# Substitutions in a nanobody designed against UPF0235 protein H3C57_05075

The target was UPF0235 protein H3C57_05075, from Gammaproteobacteria.

Target sequence: MAARPELLCGRWENDCLVLPVRVRARTRRLELGAPRAGRLQLSLTAPPLDGRANAQAQELLADHFGVNASRISLVQGASSRDKLFRIDAPSRLPPQLLQA

Starting nanobody, numbered sequentially along its chain: EVKLVESGGGLVQPGGSLRLSCAASGSISSFLTMGWYRQTPGKQRDLVADIISGGSTIYGDSVKGRFTISRDNTKNTVYLQMNSLKPEDTAVYYCYGFSPSLQIYWGQGTQVTVSS

Every structure and binding effect described here was predicted by computation, and none was measured.

## Ile51→Ser and Phe98→Ile

According to the structural model, Ile51→Ser with Phe98→Ile greatly decreased binding relative to the parent, the best design so far and here the starting nanobody. In CDR2, Ile51 had only grazed target Arg92, whereas Phe98 in CDR3 had lain against target Ser91, Arg92 and Leu93. The candidate could not be placed reliably. Losing the aromatic ring may have mattered, but so may weakening the nanobody's fold at position 51.

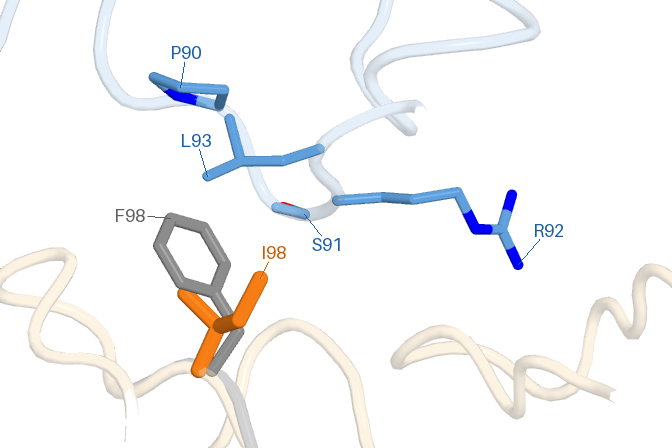
Phe98→Ile, laid onto the parent's pose beside target Pro90 to Leu93, with the old side chain gray, the new one orange and target residues blue. In every panel, a dashed line is a polar contact in that particular model; only those that persist from model to model count as bonds in the text.

## Gln103→Gly

Gln103→Gly seemed to diminish predicted affinity. The CDR3 glutamine had rested against target Ala3, but glycine made no lasting contact, and neighbouring Leu102 lost its hold on target Arg4, Trp12 and Asp15. Binder Tyr37 and Phe98 gained contacts, evidently without compensating. Glycine's flexibility may have loosened the loop.

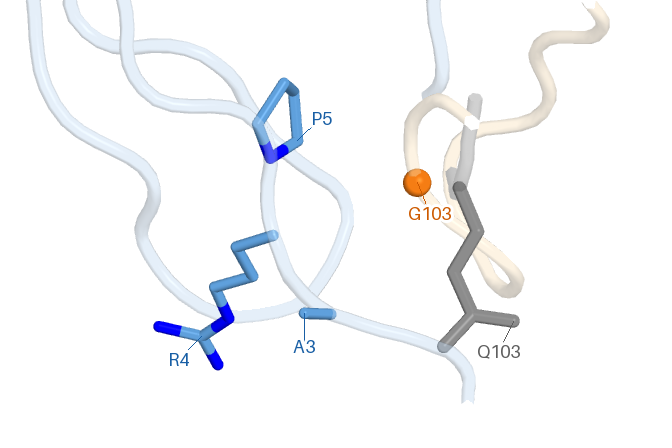
Gln103→Gly beside target Ala3, Arg4 and Pro5.

## Phe98→Tyr and Leu102→Arg

Phe98→Tyr and Leu102→Arg, both within CDR3, disfavored binding in the model. The parent's phenylalanine had covered target Ser91 to Leu93, and its leucine had met target Arg4, Trp12 and Asp15. Both replacements added polarity where nonpolar side chains had sat, but the candidate's placement was too uncertain to implicate either.

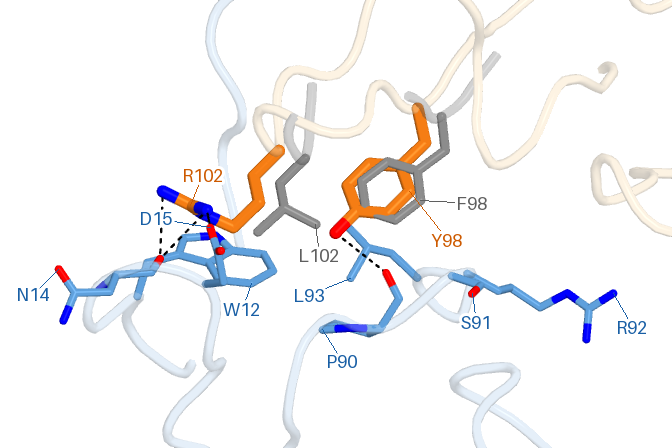
Phe98→Tyr and Leu102→Arg near target Trp12, Asp15 and Pro90 to Leu93.

## Thr33→Tyr

According to the model, Thr33→Tyr in CDR1 sharply decreased binding. Threonine had hydrogen-bonded to the backbone of target Ser91, and with tyrosine no dependable complex emerged. A site so close to the target's main chain probably had no room for a ring.

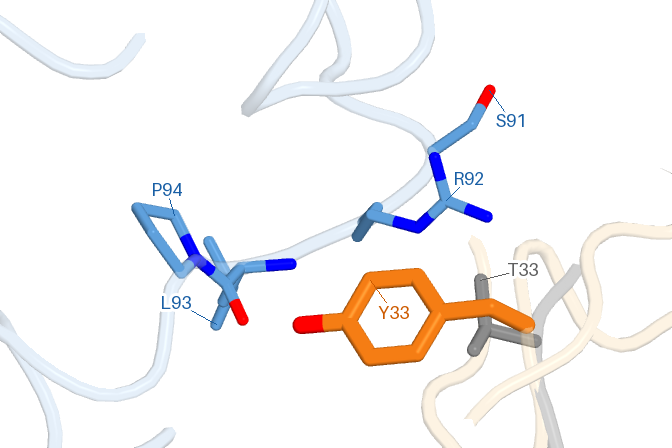
Thr33→Tyr, laid onto the parent's pose near target Ser91 to Pro94.

## Phe98→Tyr and Ile104→Pro

Phe98→Tyr with Ile104→Pro appeared to diminish predicted affinity severely. Ile104 in CDR3 had formed a main-chain hydrogen bond with target Ala3 while its side chain met target Pro5, Leu93 and Leu98. Proline lacks an amide hydrogen and restricts the backbone, so it may have broken that pairing. However, the candidate had no trustworthy binding mode, and the change at position 98 could also have contributed.

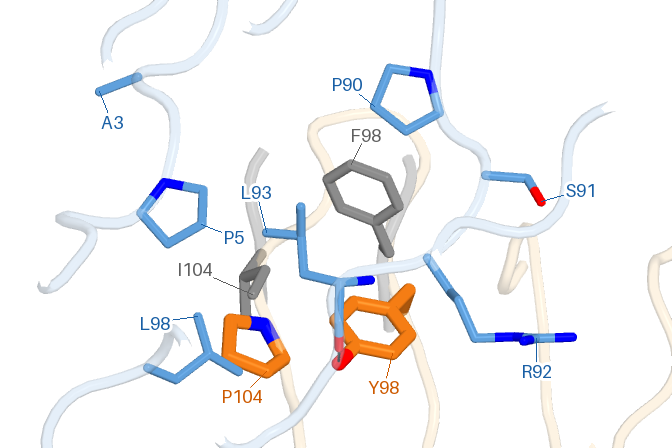
Phe98→Tyr and Ile104→Pro near target Ala3, Pro5, Ser91 to Leu93 and Leu98.

## Gln103→Ser

Gln103→Ser had an essentially neutral influence on predicted binding, and the parent was retained. Serine preserved the contact with target Ala3 and also touched Ala2. Set beside the glycine result, this suggested that the position needed some side chain, or the backbone restraint that comes with one, more than glutamine itself.

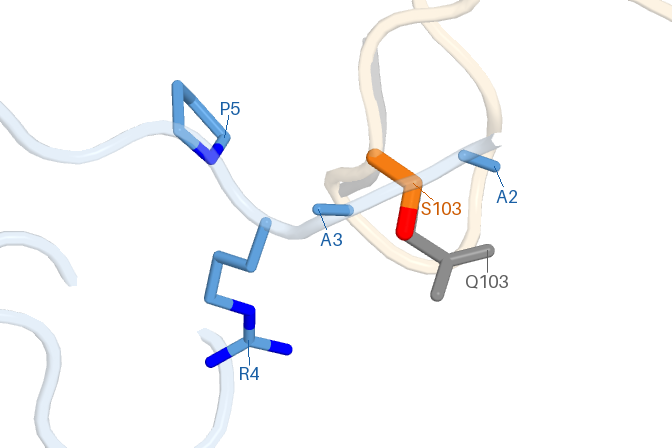
Gln103→Ser beside target Ala2 to Pro5.

## Tyr105→Trp

According to the model, Tyr105→Trp at the end of CDR3 left binding about the same, and it was not adopted. Both rings lay against target Ala2. The larger indole found no additional partner, perhaps because the target's N-terminus offered little surface to cover.

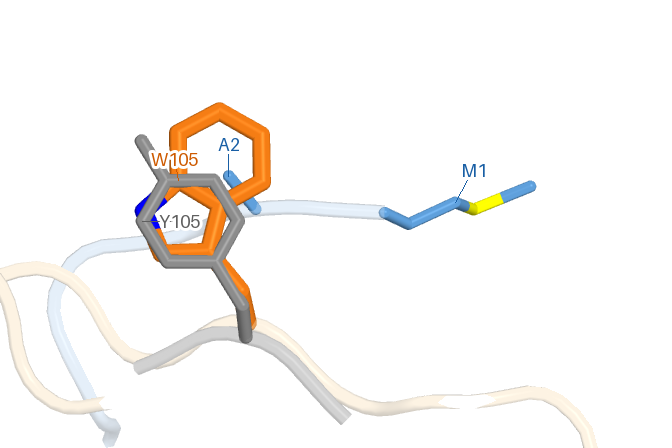
Tyr105→Trp beside target Met1 and Ala2.

## Ile58→Pro

Ile58→Pro in CDR2 seemed to diminish predicted affinity greatly. Isoleucine had flanked target Arg92, whereas the proline candidate could not be positioned with confidence. Proline may have both removed that support and distorted the nanobody's backbone nearby.

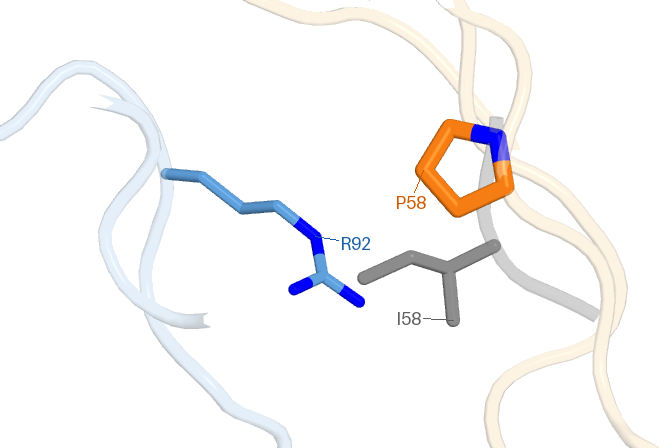
Ile58→Pro beside target Arg92.

## Leu102→Met

Leu102→Met within CDR3 favored binding in the model, and this candidate became the parent. Methionine kept leucine's contacts with target Arg4, Trp12 and Asp15 and extended to Ala89 and Pro90, while a backbone hydrogen bond to Arg4 also appeared. Its longer, unbranched side chain presumably bridged these separate stretches of the target without introducing a charge.

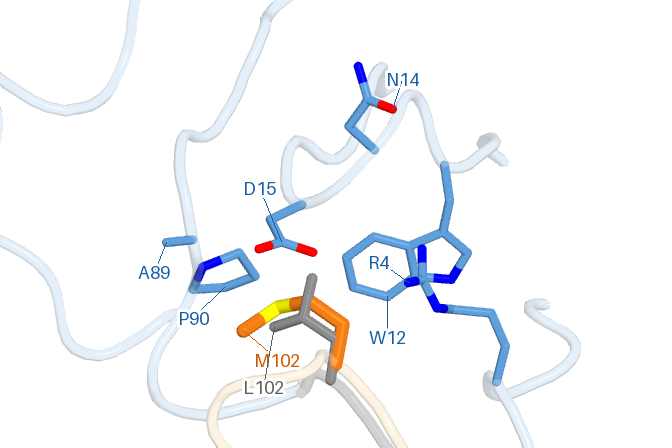
Leu102→Met among target Arg4, Trp12, Asp15, Ala89 and Pro90.

## Met102→Arg and Gln103→Gly

According to the model, Met102→Arg with Gln103→Gly decreased binding markedly. The pair removed the bridging methionine and the glutamine that lay along target Ala2 and Ala3, and no reliable complex was obtained. Glycine had already been unfavorable alone, so arginine's share of the loss was unclear.

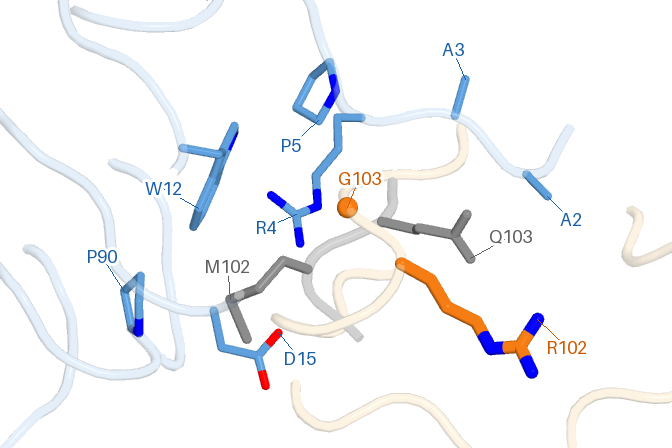
Met102→Arg and Gln103→Gly near target Ala2 to Pro5, Trp12, Asp15 and Pro90.

## Phe98→Tyr

Phe98→Tyr alone appeared to diminish predicted affinity substantially. Tyrosine retained the contacts with target Ser91, Arg92 and Leu93 and added a hydrogen bond to the backbone of target Pro90, while binder Met102 lost touch with target Asp15. These small changes did not readily explain so large a loss. Burying the hydroxyl may have cost more than its bond returned.

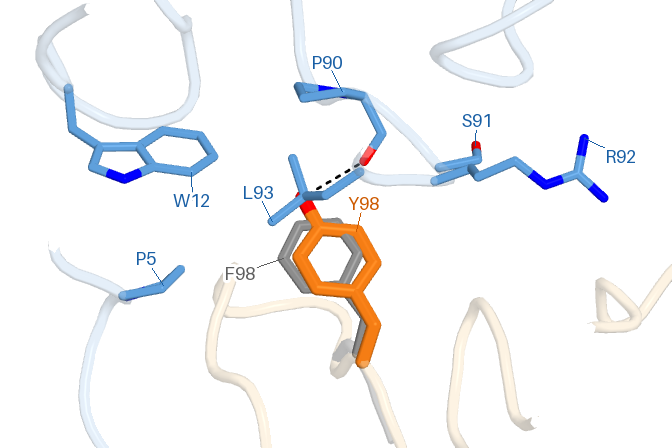
Phe98→Tyr near target Pro5, Trp12 and Pro90 to Leu93.

## Met102→Arg and Ile104→Val

Met102→Arg and Ile104→Val together strongly disfavored binding in the model. Arginine hydrogen-bonded to the backbone of target Ala89 and Pro90 but gave up the Asp15 contact and the backbone bond to Arg4. Valine still touched target Pro5 but lost Leu93, Leu98 and the main-chain bond with Ala3. A cation near target Arg4 and an underfilled hydrophobic patch were both plausible causes.

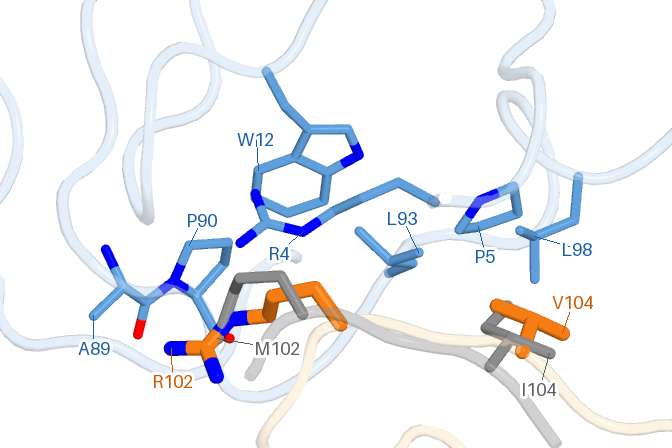
Met102→Arg and Ile104→Val near target Arg4, Pro5, Trp12, Ala89, Pro90, Leu93 and Leu98.

## Ser101→Tyr and Met102→Leu

According to the model, Ser101→Tyr with Met102→Leu decreased binding. Both parent residues had made backbone hydrogen bonds to target Arg4, and neither bond survived. Tyrosine merely brushed Arg4, while leucine fell short of target Ala89 and Pro90. Since the return to leucine undid an earlier gain, tyrosine was not necessarily harmful itself.

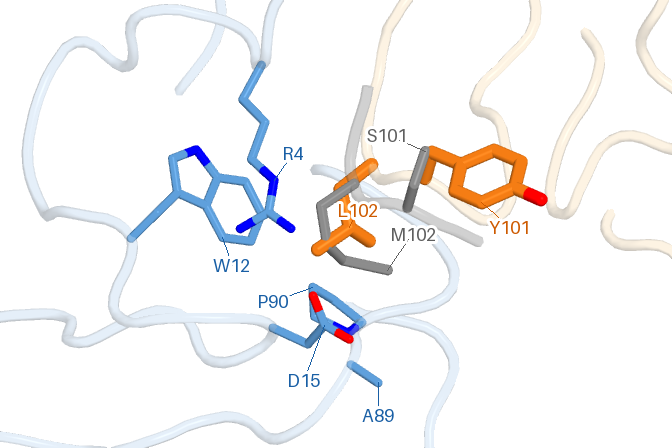
Ser101→Tyr and Met102→Leu near target Arg4, Trp12, Asp15, Ala89 and Pro90.

## Ile58→Lys

Ile58→Lys seemed to leave predicted affinity intact, and the parent kept its isoleucine. Lysine maintained the contact with target Arg92 and formed a salt bridge with target Asp63, but it also brought a positive charge close to that arginine. Attraction and repulsion may have roughly cancelled.

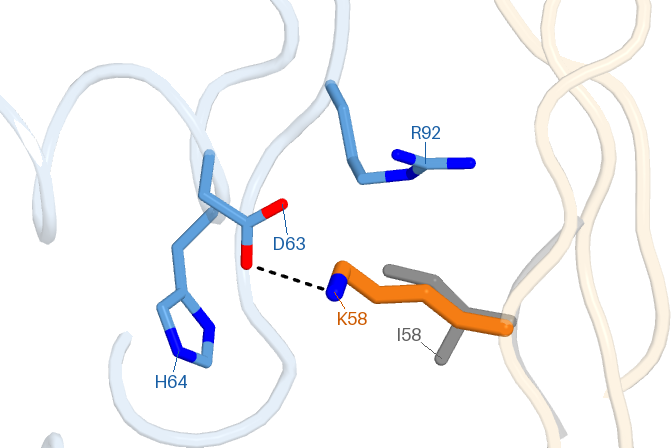
Ile58→Lys near target Asp63, His64 and Arg92.

## Leu32→Asn and Thr33→Ser

Leu32→Asn and Thr33→Ser within CDR1 favored binding in the model, and both passed into the new parent. Asparagine kept leucine's contact with target Ser91 and added a hydrogen bond to the backbone of Pro90. Serine kept threonine's bond to the Ser91 backbone, added a main-chain bond to the same residue and touched Arg92. In CDR2, Ile52 gained contacts with target Gly66 and Ser91, and Ser56 gained a further hydrogen bond to Arg92. Compact polar residues probably let the nanobody settle closer to this loop, although neither substitution was tested alone.

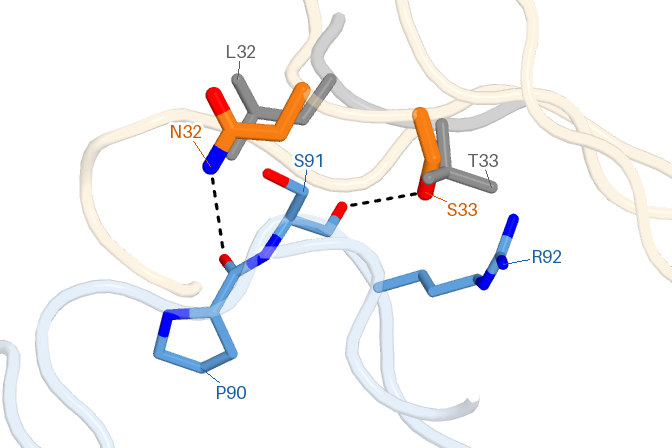
Leu32→Asn and Thr33→Ser beside target Pro90, Ser91 and Arg92.

## Asp50→Leu and Tyr105→Glu

According to the model, Asp50→Leu with Tyr105→Glu decreased binding drastically. Asp50 in CDR2 had formed a salt bridge with target Arg92, and Tyr105 had covered target Ala2. The candidate's position was left uncertain. Depriving the enclosed arginine of its countercharge seemed the likelier cause, but the loss of the ring could not be excluded.

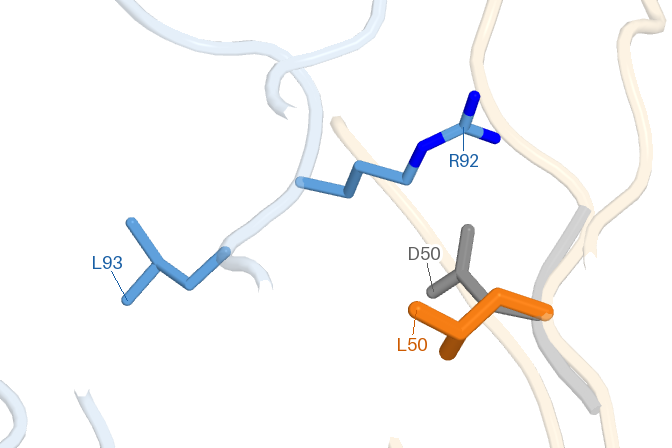
Asp50→Leu, laid onto the parent's pose beside target Arg92 and Leu93.

## Ser56→Asn and Ile104→Tyr

Ser56→Asn with Ile104→Tyr seemed to enhance predicted affinity, and both were kept. Asparagine still hydrogen-bonded to target Arg92, although serine's backbone bond was lost. In this parent, the Ile104 side chain had reached only target Pro5, whereas tyrosine also covered Leu93 and Leu98 and preserved the main-chain bond with Ala3. Elsewhere, framework Arg45 bonded to the backbone of target Gln99 and binder Gln103 met target Arg4, while binder Phe98 lost a contact with Pro5. Fuller coverage of the hydrophobic patch was a plausible explanation, but the effects of the two substitutions were not separated.

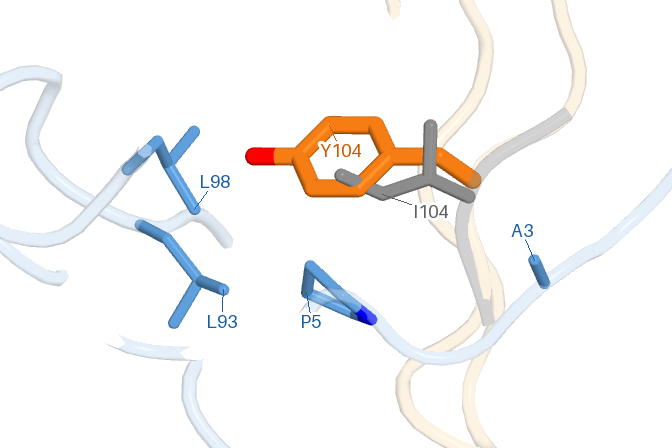
Ile104→Tyr among target Ala3, Pro5, Leu93 and Leu98.

## The final design

That candidate was the best overall, carrying Leu32→Asn, Thr33→Ser, Ser56→Asn, Leu102→Met and Ile104→Tyr. It was predicted to bind far better than the starting nanobody, and its interface was modelled with confidence.

Final sequence: EVKLVESGGGLVQPGGSLRLSCAASGSISSFNSMGWYRQTPGKQRDLVADIISGGNTIYGDSVKGRFTISRDNTKNTVYLQMNSLKPEDTAVYYCYGFSPSMQYYWGQGTQVTVSS

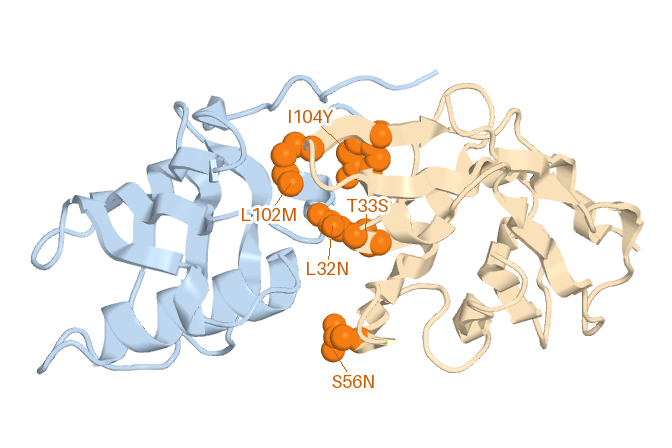
The whole final complex, with the target pale blue, the binder pale orange and the side chains that differ from the start as orange spheres.

## What the predictions favored at this target

The interface centred on the target's Pro90 to Leu93 loop. The predictions favored enclosing target Arg92 with an acidic residue at binder position 50, a hydrogen-bonding residue at 56 and aliphatic support at 52 and 58, where lysine at 58 was also tolerated. Small polar residues at binder positions 32 and 33 suited the loop's backbone, and phenylalanine was the preferred residue at 98.

CDR3 also ran along the target's N-terminus, with backbone bonds from positions 101 and 104 to target Arg4 and Ala3. The models favored a long, flexible, uncharged side chain at 102, spanning target Trp12 to Pro90, and a large, mostly hydrophobic one at 104, covering target Pro5, Leu93 and Leu98. Position 103 accepted glutamine or serine, and 105 tyrosine or tryptophan. Framework Tyr37 and Leu47 lay against target Pro95 in both the starting and final designs, though neither was varied.

The clearest things to avoid were a bulky ring at binder position 33, proline at 58, tyrosine at 98 and glycine at 103. Isoleucine at 98, arginine at 102, proline or valine at 104 and loss of the acid at 50 were also suspect, although they were tested only in combinations, each of which lowered predicted binding.